The target was an AlpA family transcriptional regulator from Phenylobacterium sp., or possibly one domain of it: MTQQTKKKLIAWKAVRPMVGDLGRTTWWRLVRDGKAPQPVQLTPGRIAWVESEILDWIDRRQPTYAKAAAHVLPETPERIIRR

The starting design was a minibinder of 94 residues: DEEEERLLAMAAEYFEENEEYYLGEYSEEELEKMYEDMDEDAVEWNLLNIIDSKDYVLARRELALYFRYMVRVPVKSSSIRRLMAMAFKRAILQ

Predicted starting complex, target first:
């Protein structure tokens, strides 16, 4: 609740460690393609992101084990066959 | 020696010769203030947008600012230098 009422603007140097040290061009491509949050222009020479938008984007990432975990959880033969 | 260095040299000459056209509305004090506040991370971001953009009129003025900055302060980033060369090719030579 308190996080939702605070807005914090962070520059790329703060964003990069939050997003797994992605390359600048890779991050830019994600933003261009609508797959990551758009920055705001602070001055002609400065941009930033809203921190909460970066955190929300992080929460929406898919784990690499999702399909394997789902396969292991159903132990019954009927669920395995149903795949 | 590479195409990148050729493009950077061409761009430096072009924007020097056309400085009044692109930047003539600004005083030296205004330009210095813009340069003092300039962040290389934001410059790289904006250069990527220029390369991908189709609105080159506004982009050309931004490029004039960046090339004038480069003359005054050596740009150390190889990625920014590469992007400046690419942006010049797209916005001016195309």
């Amino acid at each position: 609740m308190t996080q939702q009422t605070k807005k914090k603007l962070i520059a790329w140097k703060a964003v990069r460690p939050m997003v797994g040290d992605l390359g600048r061009t890779t991050w830019w491509r994600l933003v261009r393609d609508g797959k990551a949050p758009q920055p705001v222009q602070l001055t002609p020479g400065r941009i930033a992101w809203v921190e909460s938008e970066i955190l929300d984007w992080i929460d929406r990432r898919q784990p690499t084990y999702a399909k394997a975990a789902a396969h292991v959880l159903p132990e019954t033969p009927e669920r395995i066959i149903r795949r | 020696d590479e195409e990148e260095e050729r493009l950077l040299a061409m761009a430096a000459e072009y924007f020097e010769e056309n400085e009044e056209y692109y930047l003539g509305e600004y005083s030296e004090e205004e330009l210095e203030k813009m340069y003092e506040d300039m962040d290389e991370d934001a410059v790289e971001w904006n250069l990527l947008n220029i390369i991908d953009s189709k609105d080159y009129v506004l982009a050309r003025r931004e490029l004039a600012l960046y090339f004038r900055y480069m003359v005054r302060v050596p740009v150390k980033s190889s990625s920014i230098r590469r992007l400046m060369a690419m942006a010049f090719k797209r916005a001016i030579l195309q």

Let's begin with the site. The target's helices contributed Trp12, Arg24, Trp27, Trp28, Val31 and Arg32, its strands Gln41, Thr43, Arg46 and Ile47, and its loops Pro39, Pro44, Gly45 and Trp49. The surface thus mixed broad aromatic rings and other nonpolar groups with positively charged arginines.

All the structures and outcomes were computed rather than measured, with each effect judged by comparing predicted interfaces. Every mutant was made from the best design up to that point, which I'll call the working design, and compared with it. At first that was the starting design, which could not be placed on the target with any certainty.

The first mutant was L48P, in the binder's third helix, where Leu48 had no known partner. Predicted binding was reduced, and the binder's placement stayed uncertain. Proline lacks the backbone NH that a helix uses for hydrogen bonding, which may have contributed, but there were no contacts to check that against.

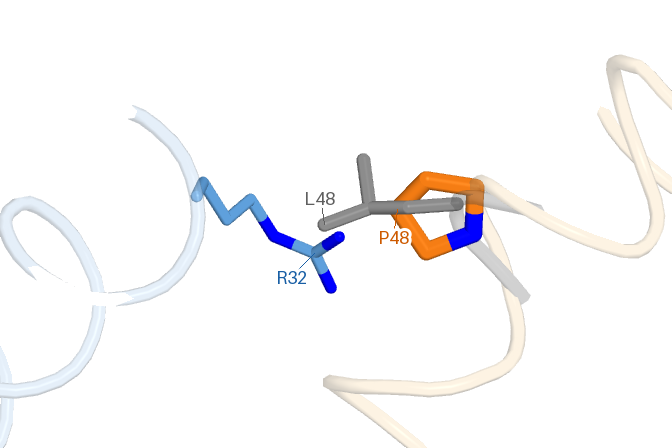
L48P near target Arg32, with the old binder laid onto the new pose; close-ups show the old side chain in gray, the new one in orange and target residues in blue. Throughout, dashed lines are the polar contacts of just the one model drawn; the text follows the consensus of the predictions, so the two can differ.

Next came E44Q+L48Y, which removed a negative charge and added an aromatic ring on the same helix. Neither old residue had dependable contacts. The modelled interface deteriorated, and with no clear binding arrangement, the two effects could not be separated.

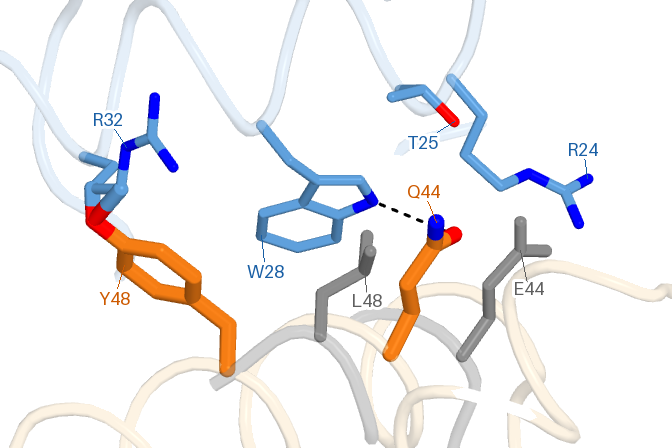
E44Q+L48Y, shown with target Arg24, Thr25, Trp28 and Arg32.

A42Y+L48Y paired that same tyrosine with another in place of the binder's small Ala42, also in helix 3 and also without an assigned partner. This reduced predicted binding. The extra aromatic surface did not settle the binder onto the target, for all the tryptophans on offer.

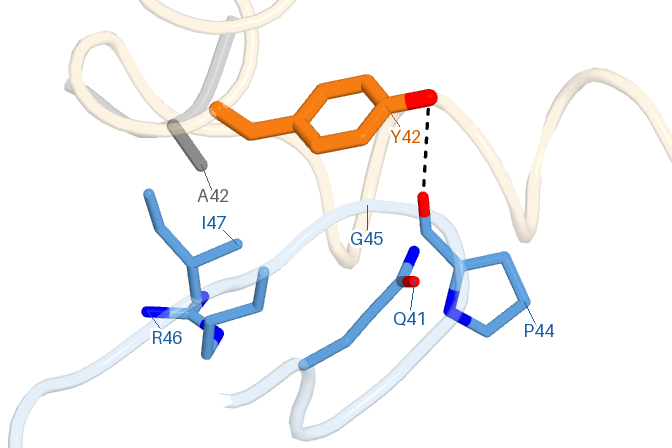
A42Y, shown with target Gln41, Pro44, Gly45, Arg46 and Ile47.

D41N turned the binder's Asp41, a helix 3 residue whose contacts were undetermined, into a neutral amide of nearly the same shape. The result was a poorer modelled interface, still without a reliable placement. Simply removing the charge here was apparently no help.

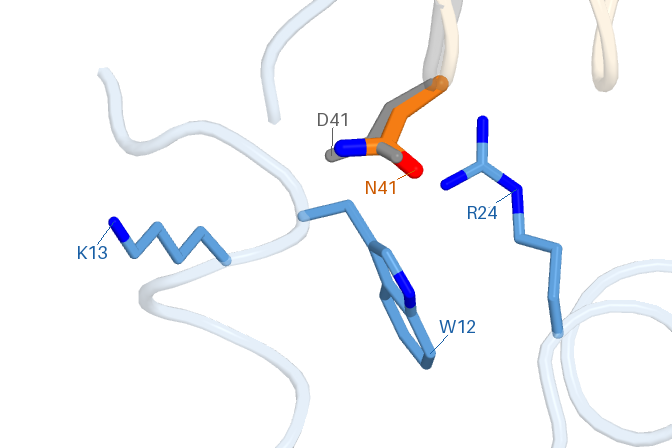
D41N, with target Trp12, Lys13 and Arg24.

W45F+L48A shrank two nonpolar side chains on binder helix 3, neither of which had an established contact. Predicted binding fell. Less surface to bury was a possible cause, although the model was too uncertain to show it.

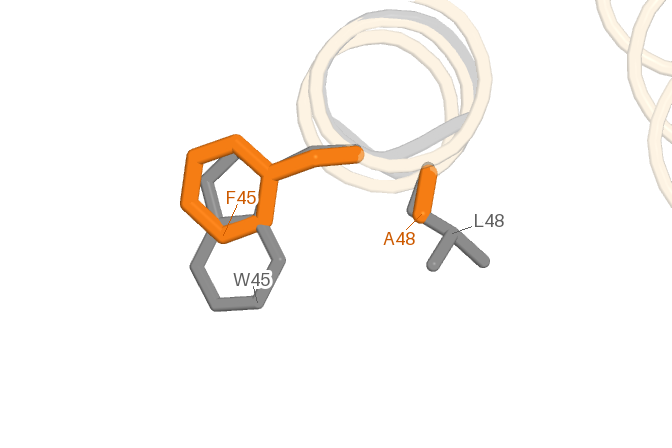
W45F+L48A, with the old binder laid onto the new pose and no target residue near enough to draw.

M38T+D39V put two beta-branched residues in the binder loop just before helix 3. What Met38 and Asp39 touched could not be said. The modelled interface deteriorated, and again no trustworthy arrangement emerged to explain why.

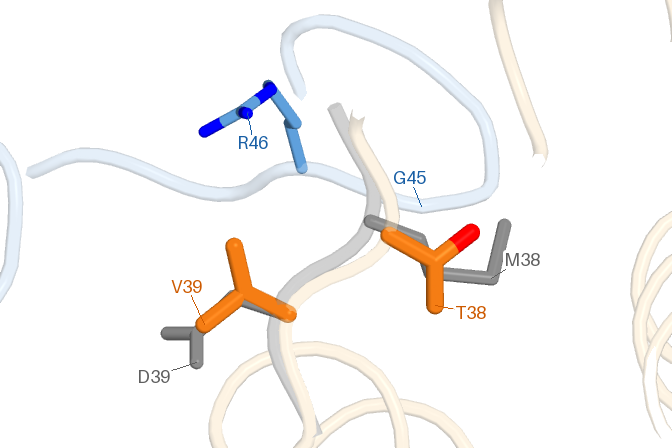
M38T+D39V near target Gly45 and Arg46, with the old binder laid onto the new pose.

Back on helix 3, D41Q+E44L replaced two acids, both without defined partners, with an amide and an aliphatic side chain. Predicted binding was reduced, and the placement remained unresolved. Shedding negative charge may have been unhelpful against an arginine-rich site, but that was only a guess from chemistry.

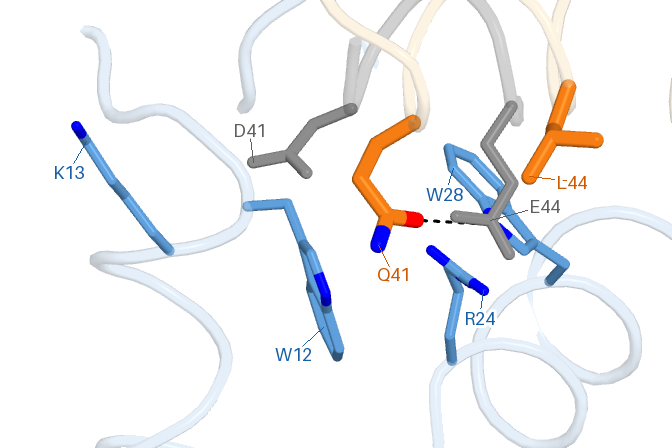
D41Q+E44L, with target Trp12, Lys13, Arg24 and Trp28.

E40Y+E44D put a ring near the start of helix 3 and shortened the acid at binder position 44 by one carbon. Neither glutamate had contacts that could be trusted. This mutant had lower predicted binding, and its ill-defined complex offered no reason.

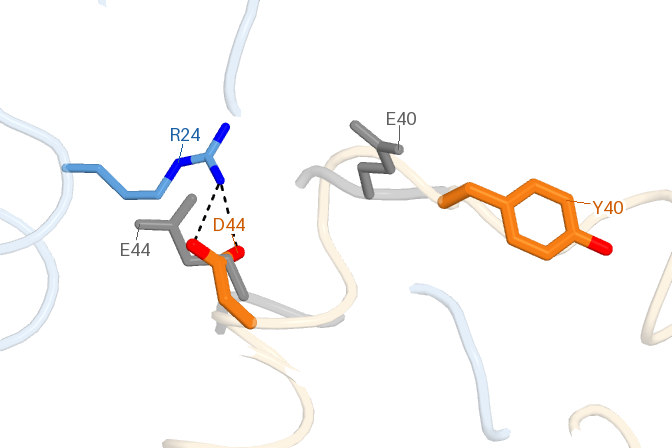
E40Y+E44D, with target Arg24.

D41F+M70F introduced two phenylalanines, one in binder helix 3 and one in helix 4, at positions with no known partners. The modelled interface improved greatly, and this mutant became the working design.

Now there was a definite complex to look at. The binder's Phe41 nestled against target Trp12, Arg24, Ile47 and Trp49, while its Phe70 made no consistent contact with the target. A phenyl ring suits such a patch, since it can lie against tryptophan rings, an aliphatic side chain and the long stem of an arginine without burying a polar group. That would also fit the earlier mutants with polar asparagine or glutamine here. Phe41 was therefore the likelier cause, though neither edit was tested alone.

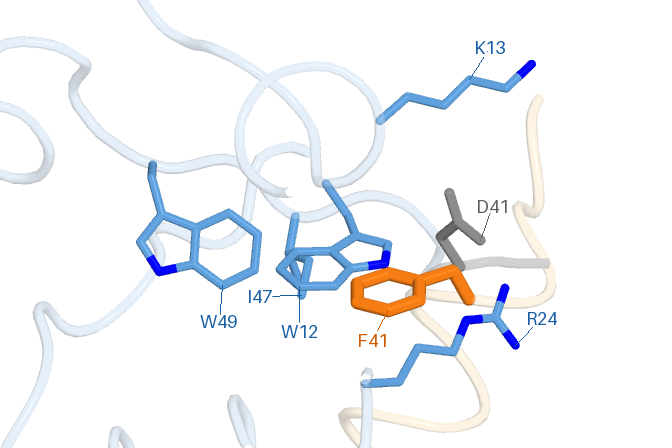
D41F, with target Trp12, Lys13, Arg24, Ile47 and Trp49.

D37Y+M38L changed the end of binder helix 2 and the loop after it. Asp37 had rested against target Arg46 and formed a salt bridge with it, while Met38 only grazed target Gly45. Predicted binding dropped sharply, and the binder no longer had a definite placement. Tyrosine cannot supply the negative charge that paired with Arg46, which seemed the simplest explanation, although the leucine may have cost something too.

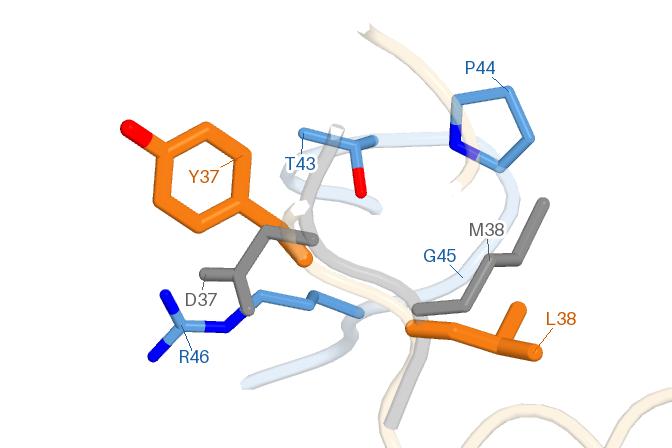
D37Y+M38L, with target Thr43, Pro44, Gly45 and Arg46.

N49G+D52F lay farther along helix 3. The binder's Asn49 had hydrogen-bonded to target Trp28, and its Asp52 had touched that same tryptophan while making a salt bridge with target Arg32. The modelled interface deteriorated severely, leaving no new contacts to read. Both polar side chains were gone, and glycine tends to loosen a helix, so any of these changes could have mattered.

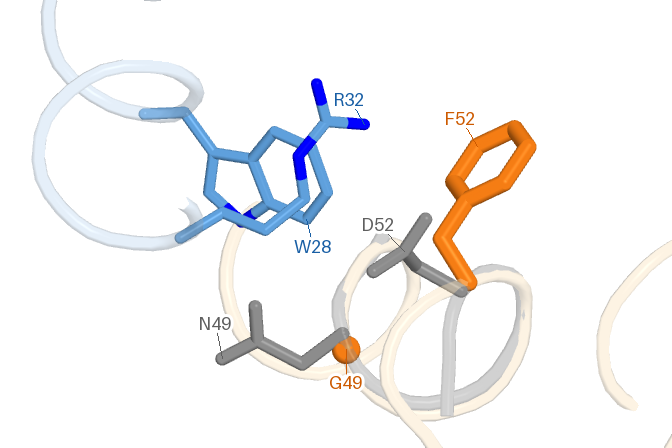
N49G+D52F, with target Trp28 and Arg32.

In F41M+A42H, a flexible chain replaced the binder ring that had sat among target Trp12, Arg24, Ile47 and Trp49. Histidine replaced the alanine that had lain against target Arg46 and Ile47. Predicted binding was greatly reduced, and the complex became uncertain. Methionine may have covered the patch less well than a flat ring, or histidine may have crowded a space suited to a methyl group.

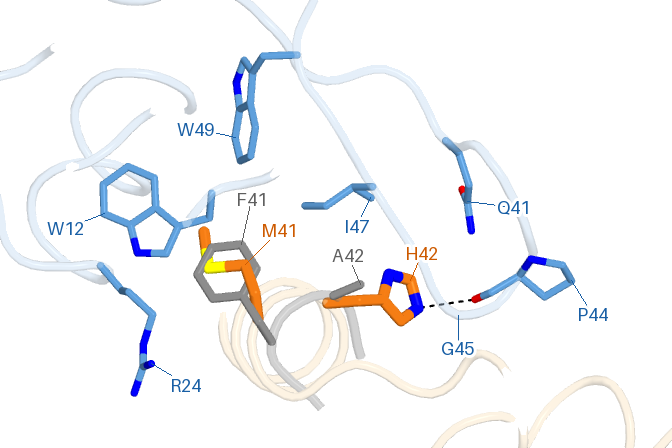
F41M+A42H, with target residues including Trp12, Arg24, Gln41, Ile47 and Trp49.

D39V+E44V exchanged two binder acids for valines. In the loop, Asp39 had leaned on target Arg46 and shared a backbone-to-backbone hydrogen bond with target Gly45. On helix 3, Glu44 had formed a salt bridge with target Arg24. A large loss of predicted binding followed, with no dependable placement. Valine could not preserve the salt bridge, and although it has the same backbone groups as aspartate, its branching may have altered the loop's shape. Earlier mutants that changed either position had also lost ground, always with a second edit present.

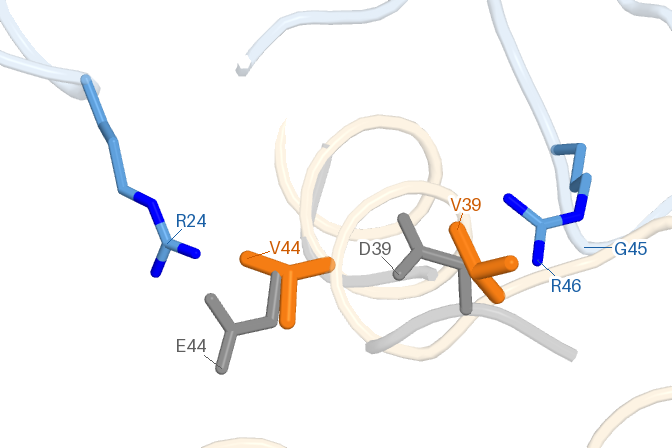
D39V+E44V near target Arg24, Gly45 and Arg46, with the mutant laid onto the earlier design's pose.

R90S trimmed a long, positively charged side chain in binder helix 5, where Arg90 had no lasting contact with the target. Predicted binding was essentially unchanged. Serine made no such contact either, so the position probably mattered little to the interface, and the edit was not kept.

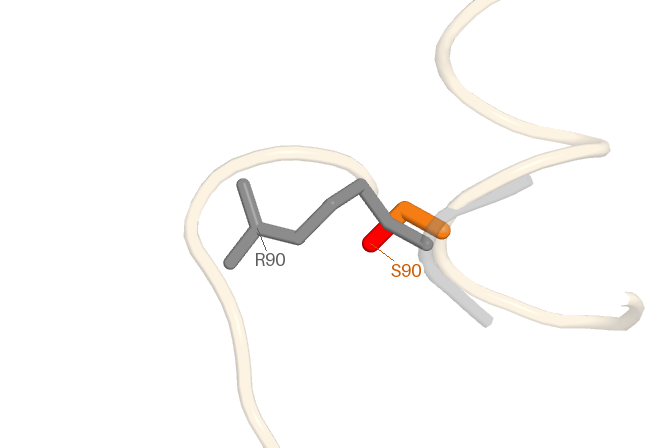
R90S, with no target residue near enough to draw.

V73M+P74G altered the end of binder helix 4 and the adjoining loop. Neither Val73 nor Pro74 had engaged the target consistently. The modelled interface improved, and both edits joined the working design. The new residues did not engage it either, so contacts did not explain the gain. Swapping a rigid proline for glycine, or a branched valine for methionine, might have let the binder's helices settle differently.

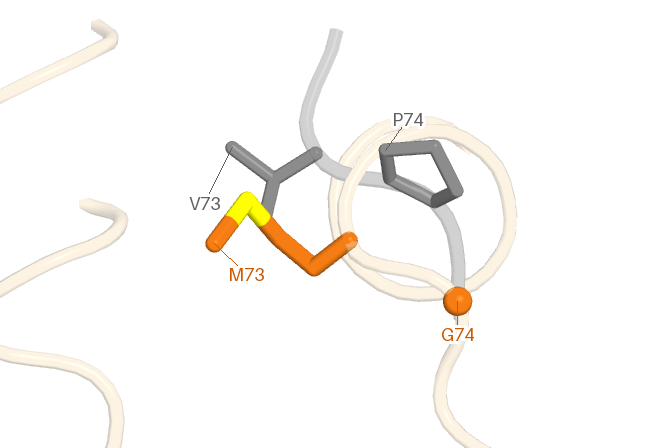
V73M+P74G, with no target residue close enough to appear.

F41W+A42K enlarged the binder ring that touched target Trp12, Arg24, Ile47 and Trp49, and put lysine where Ala42 had met target Arg46 and Ile47. Predicted binding fell steeply, and the binder's position could no longer be assigned. Tryptophan may have been too large, and lysine would have brought both bulk and positive charge next to Arg46. Each mutant with a big residue at binder position 42 had fared worse, which suggested limited room, though none isolated that edit.

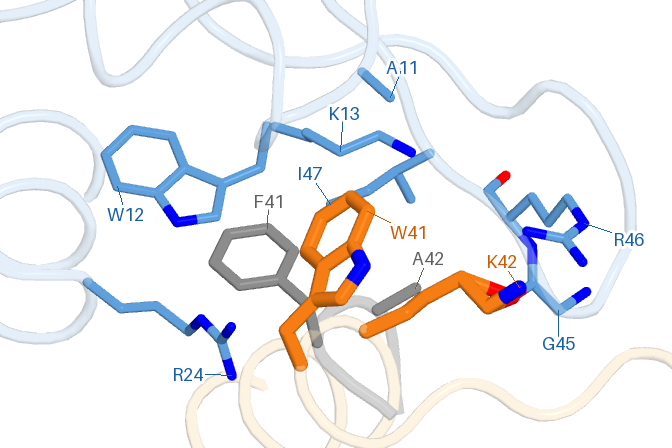
F41W+A42K, with target residues including Trp12, Arg24, Arg46 and Ile47.

A42S+N49Q added a hydroxyl to the binder alanine beside target Arg46 and Ile47, and lengthened the amide that had hydrogen-bonded to target Trp28. The modelled interface deteriorated, though the complex stayed well defined. Ser42 kept the alanine's contacts and even added a hydrogen bond to the backbone of Ile47, but Gln49 lost steady contact with the target. The longer amide probably no longer lined up with Trp28, and whatever the serine offered did not make up the difference.

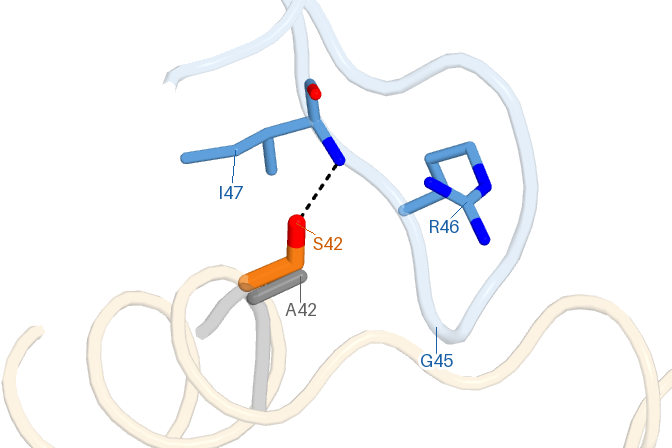
A42S, with target Gly45, Arg46 and Ile47.

M38E placed an acid in the binder loop before helix 3, where methionine had only brushed target Gly45. This single edit reduced predicted binding greatly and left the placement in doubt. So light a contact could hardly account for that. Methionine may have been supporting the loop through nonpolar packing, in a spot where a charge was costly. The earlier threonine and leucine mutants were consistent with a preference for methionine itself, although each carried another edit.

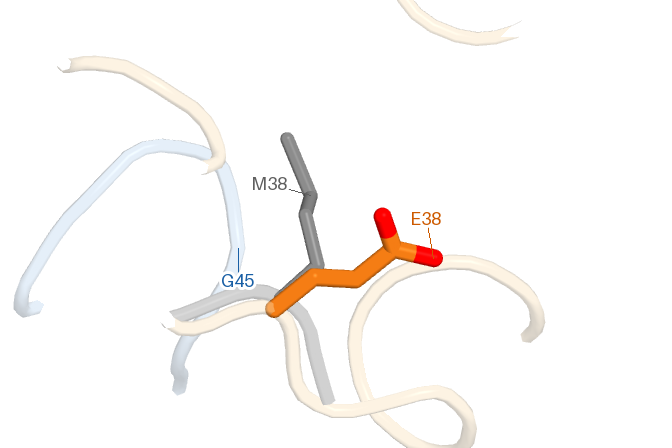
M38E, with target Gly45.

Y66R changed a residue in binder helix 4. Tyr66 had lain against target Pro44 and hydrogen-bonded to its backbone. Predicted binding improved, and the edit was carried into the working design. Arg66 kept a hydrogen bond to that backbone but gave up the packing, while the binder's Met38 now settled against Pro44. Arginine's long, flexible side chain is well suited to reaching a backbone carbonyl, and removing the ring may have let the proline sit closer to the methionine.

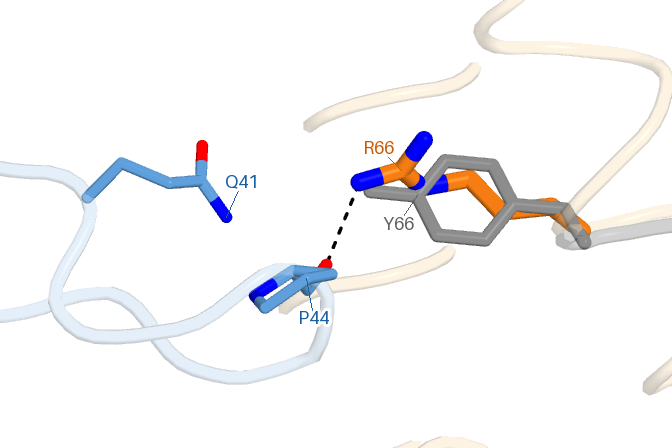
Y66R, with target Gln41 and Pro44.

That made the best design overall D41F+Y66R+M70F+V73M+P74G, with a confidently modelled interface and predicted binding far better than at the start.

Its sequence was: DEEEERLLAMAAEYFEENEEYYLGEYSEEELEKMYEDMDEFAVEWNLLNIIDSKDYVLARRELALRFRYFVRMGVKSSSIRRLMAMAFKRAILQ

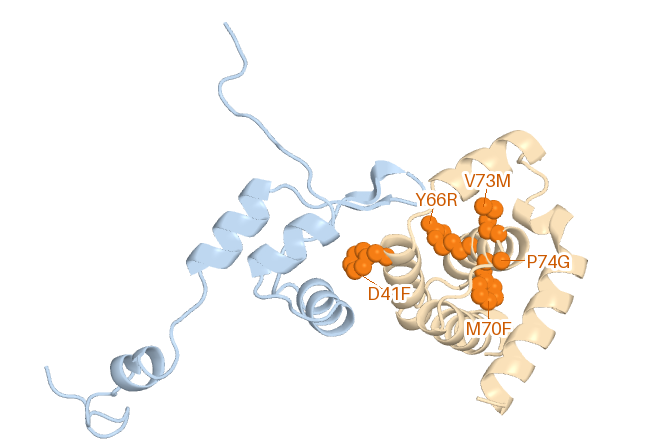
The whole final complex, with the target in pale blue, the binder in pale orange and the side chains that differ from the start as orange spheres.

So what did this target want from a binder? The predictions favored a helix with a nonpolar face, flanked by acids. On that face, Phe41 covered target Trp12, Arg24, Ile47 and Trp49, and the small Ala42 fitted against target Arg46 and Ile47. The binder's Trp45 spread across target Trp27, Trp28, Val31, Pro39, Ile47 and Trp49, and its Leu48 lay on target Trp28. Around them, binder Asp37, Glu44 and Asp52 paired with target Arg46, Arg24 and Arg32, respectively. Short amides, binder Asn46 and Asn49, hydrogen-bonded to target Gln41 and Trp28.

The predictions also favored a close hold on the target loop at Pro44 and Gly45. Binder Met34, Met38 and Leu65 supplied nonpolar packing around the proline, Arg66 bonded to its backbone, and the backbone of Asp39 bonded to the glycine.

As for what to avoid, single edits argued against an acid at binder position 38, and against asparagine at 41 or proline at 48 in the starting design. Paired edits argued, less directly, against bulk at 42, a different length at 49, and removing the acids that faced the arginines. Adding aromatic rings was no general recipe either. The predictions favored a ring where it met a nonpolar patch, with the surrounding salt bridges and hydrogen bonds left intact.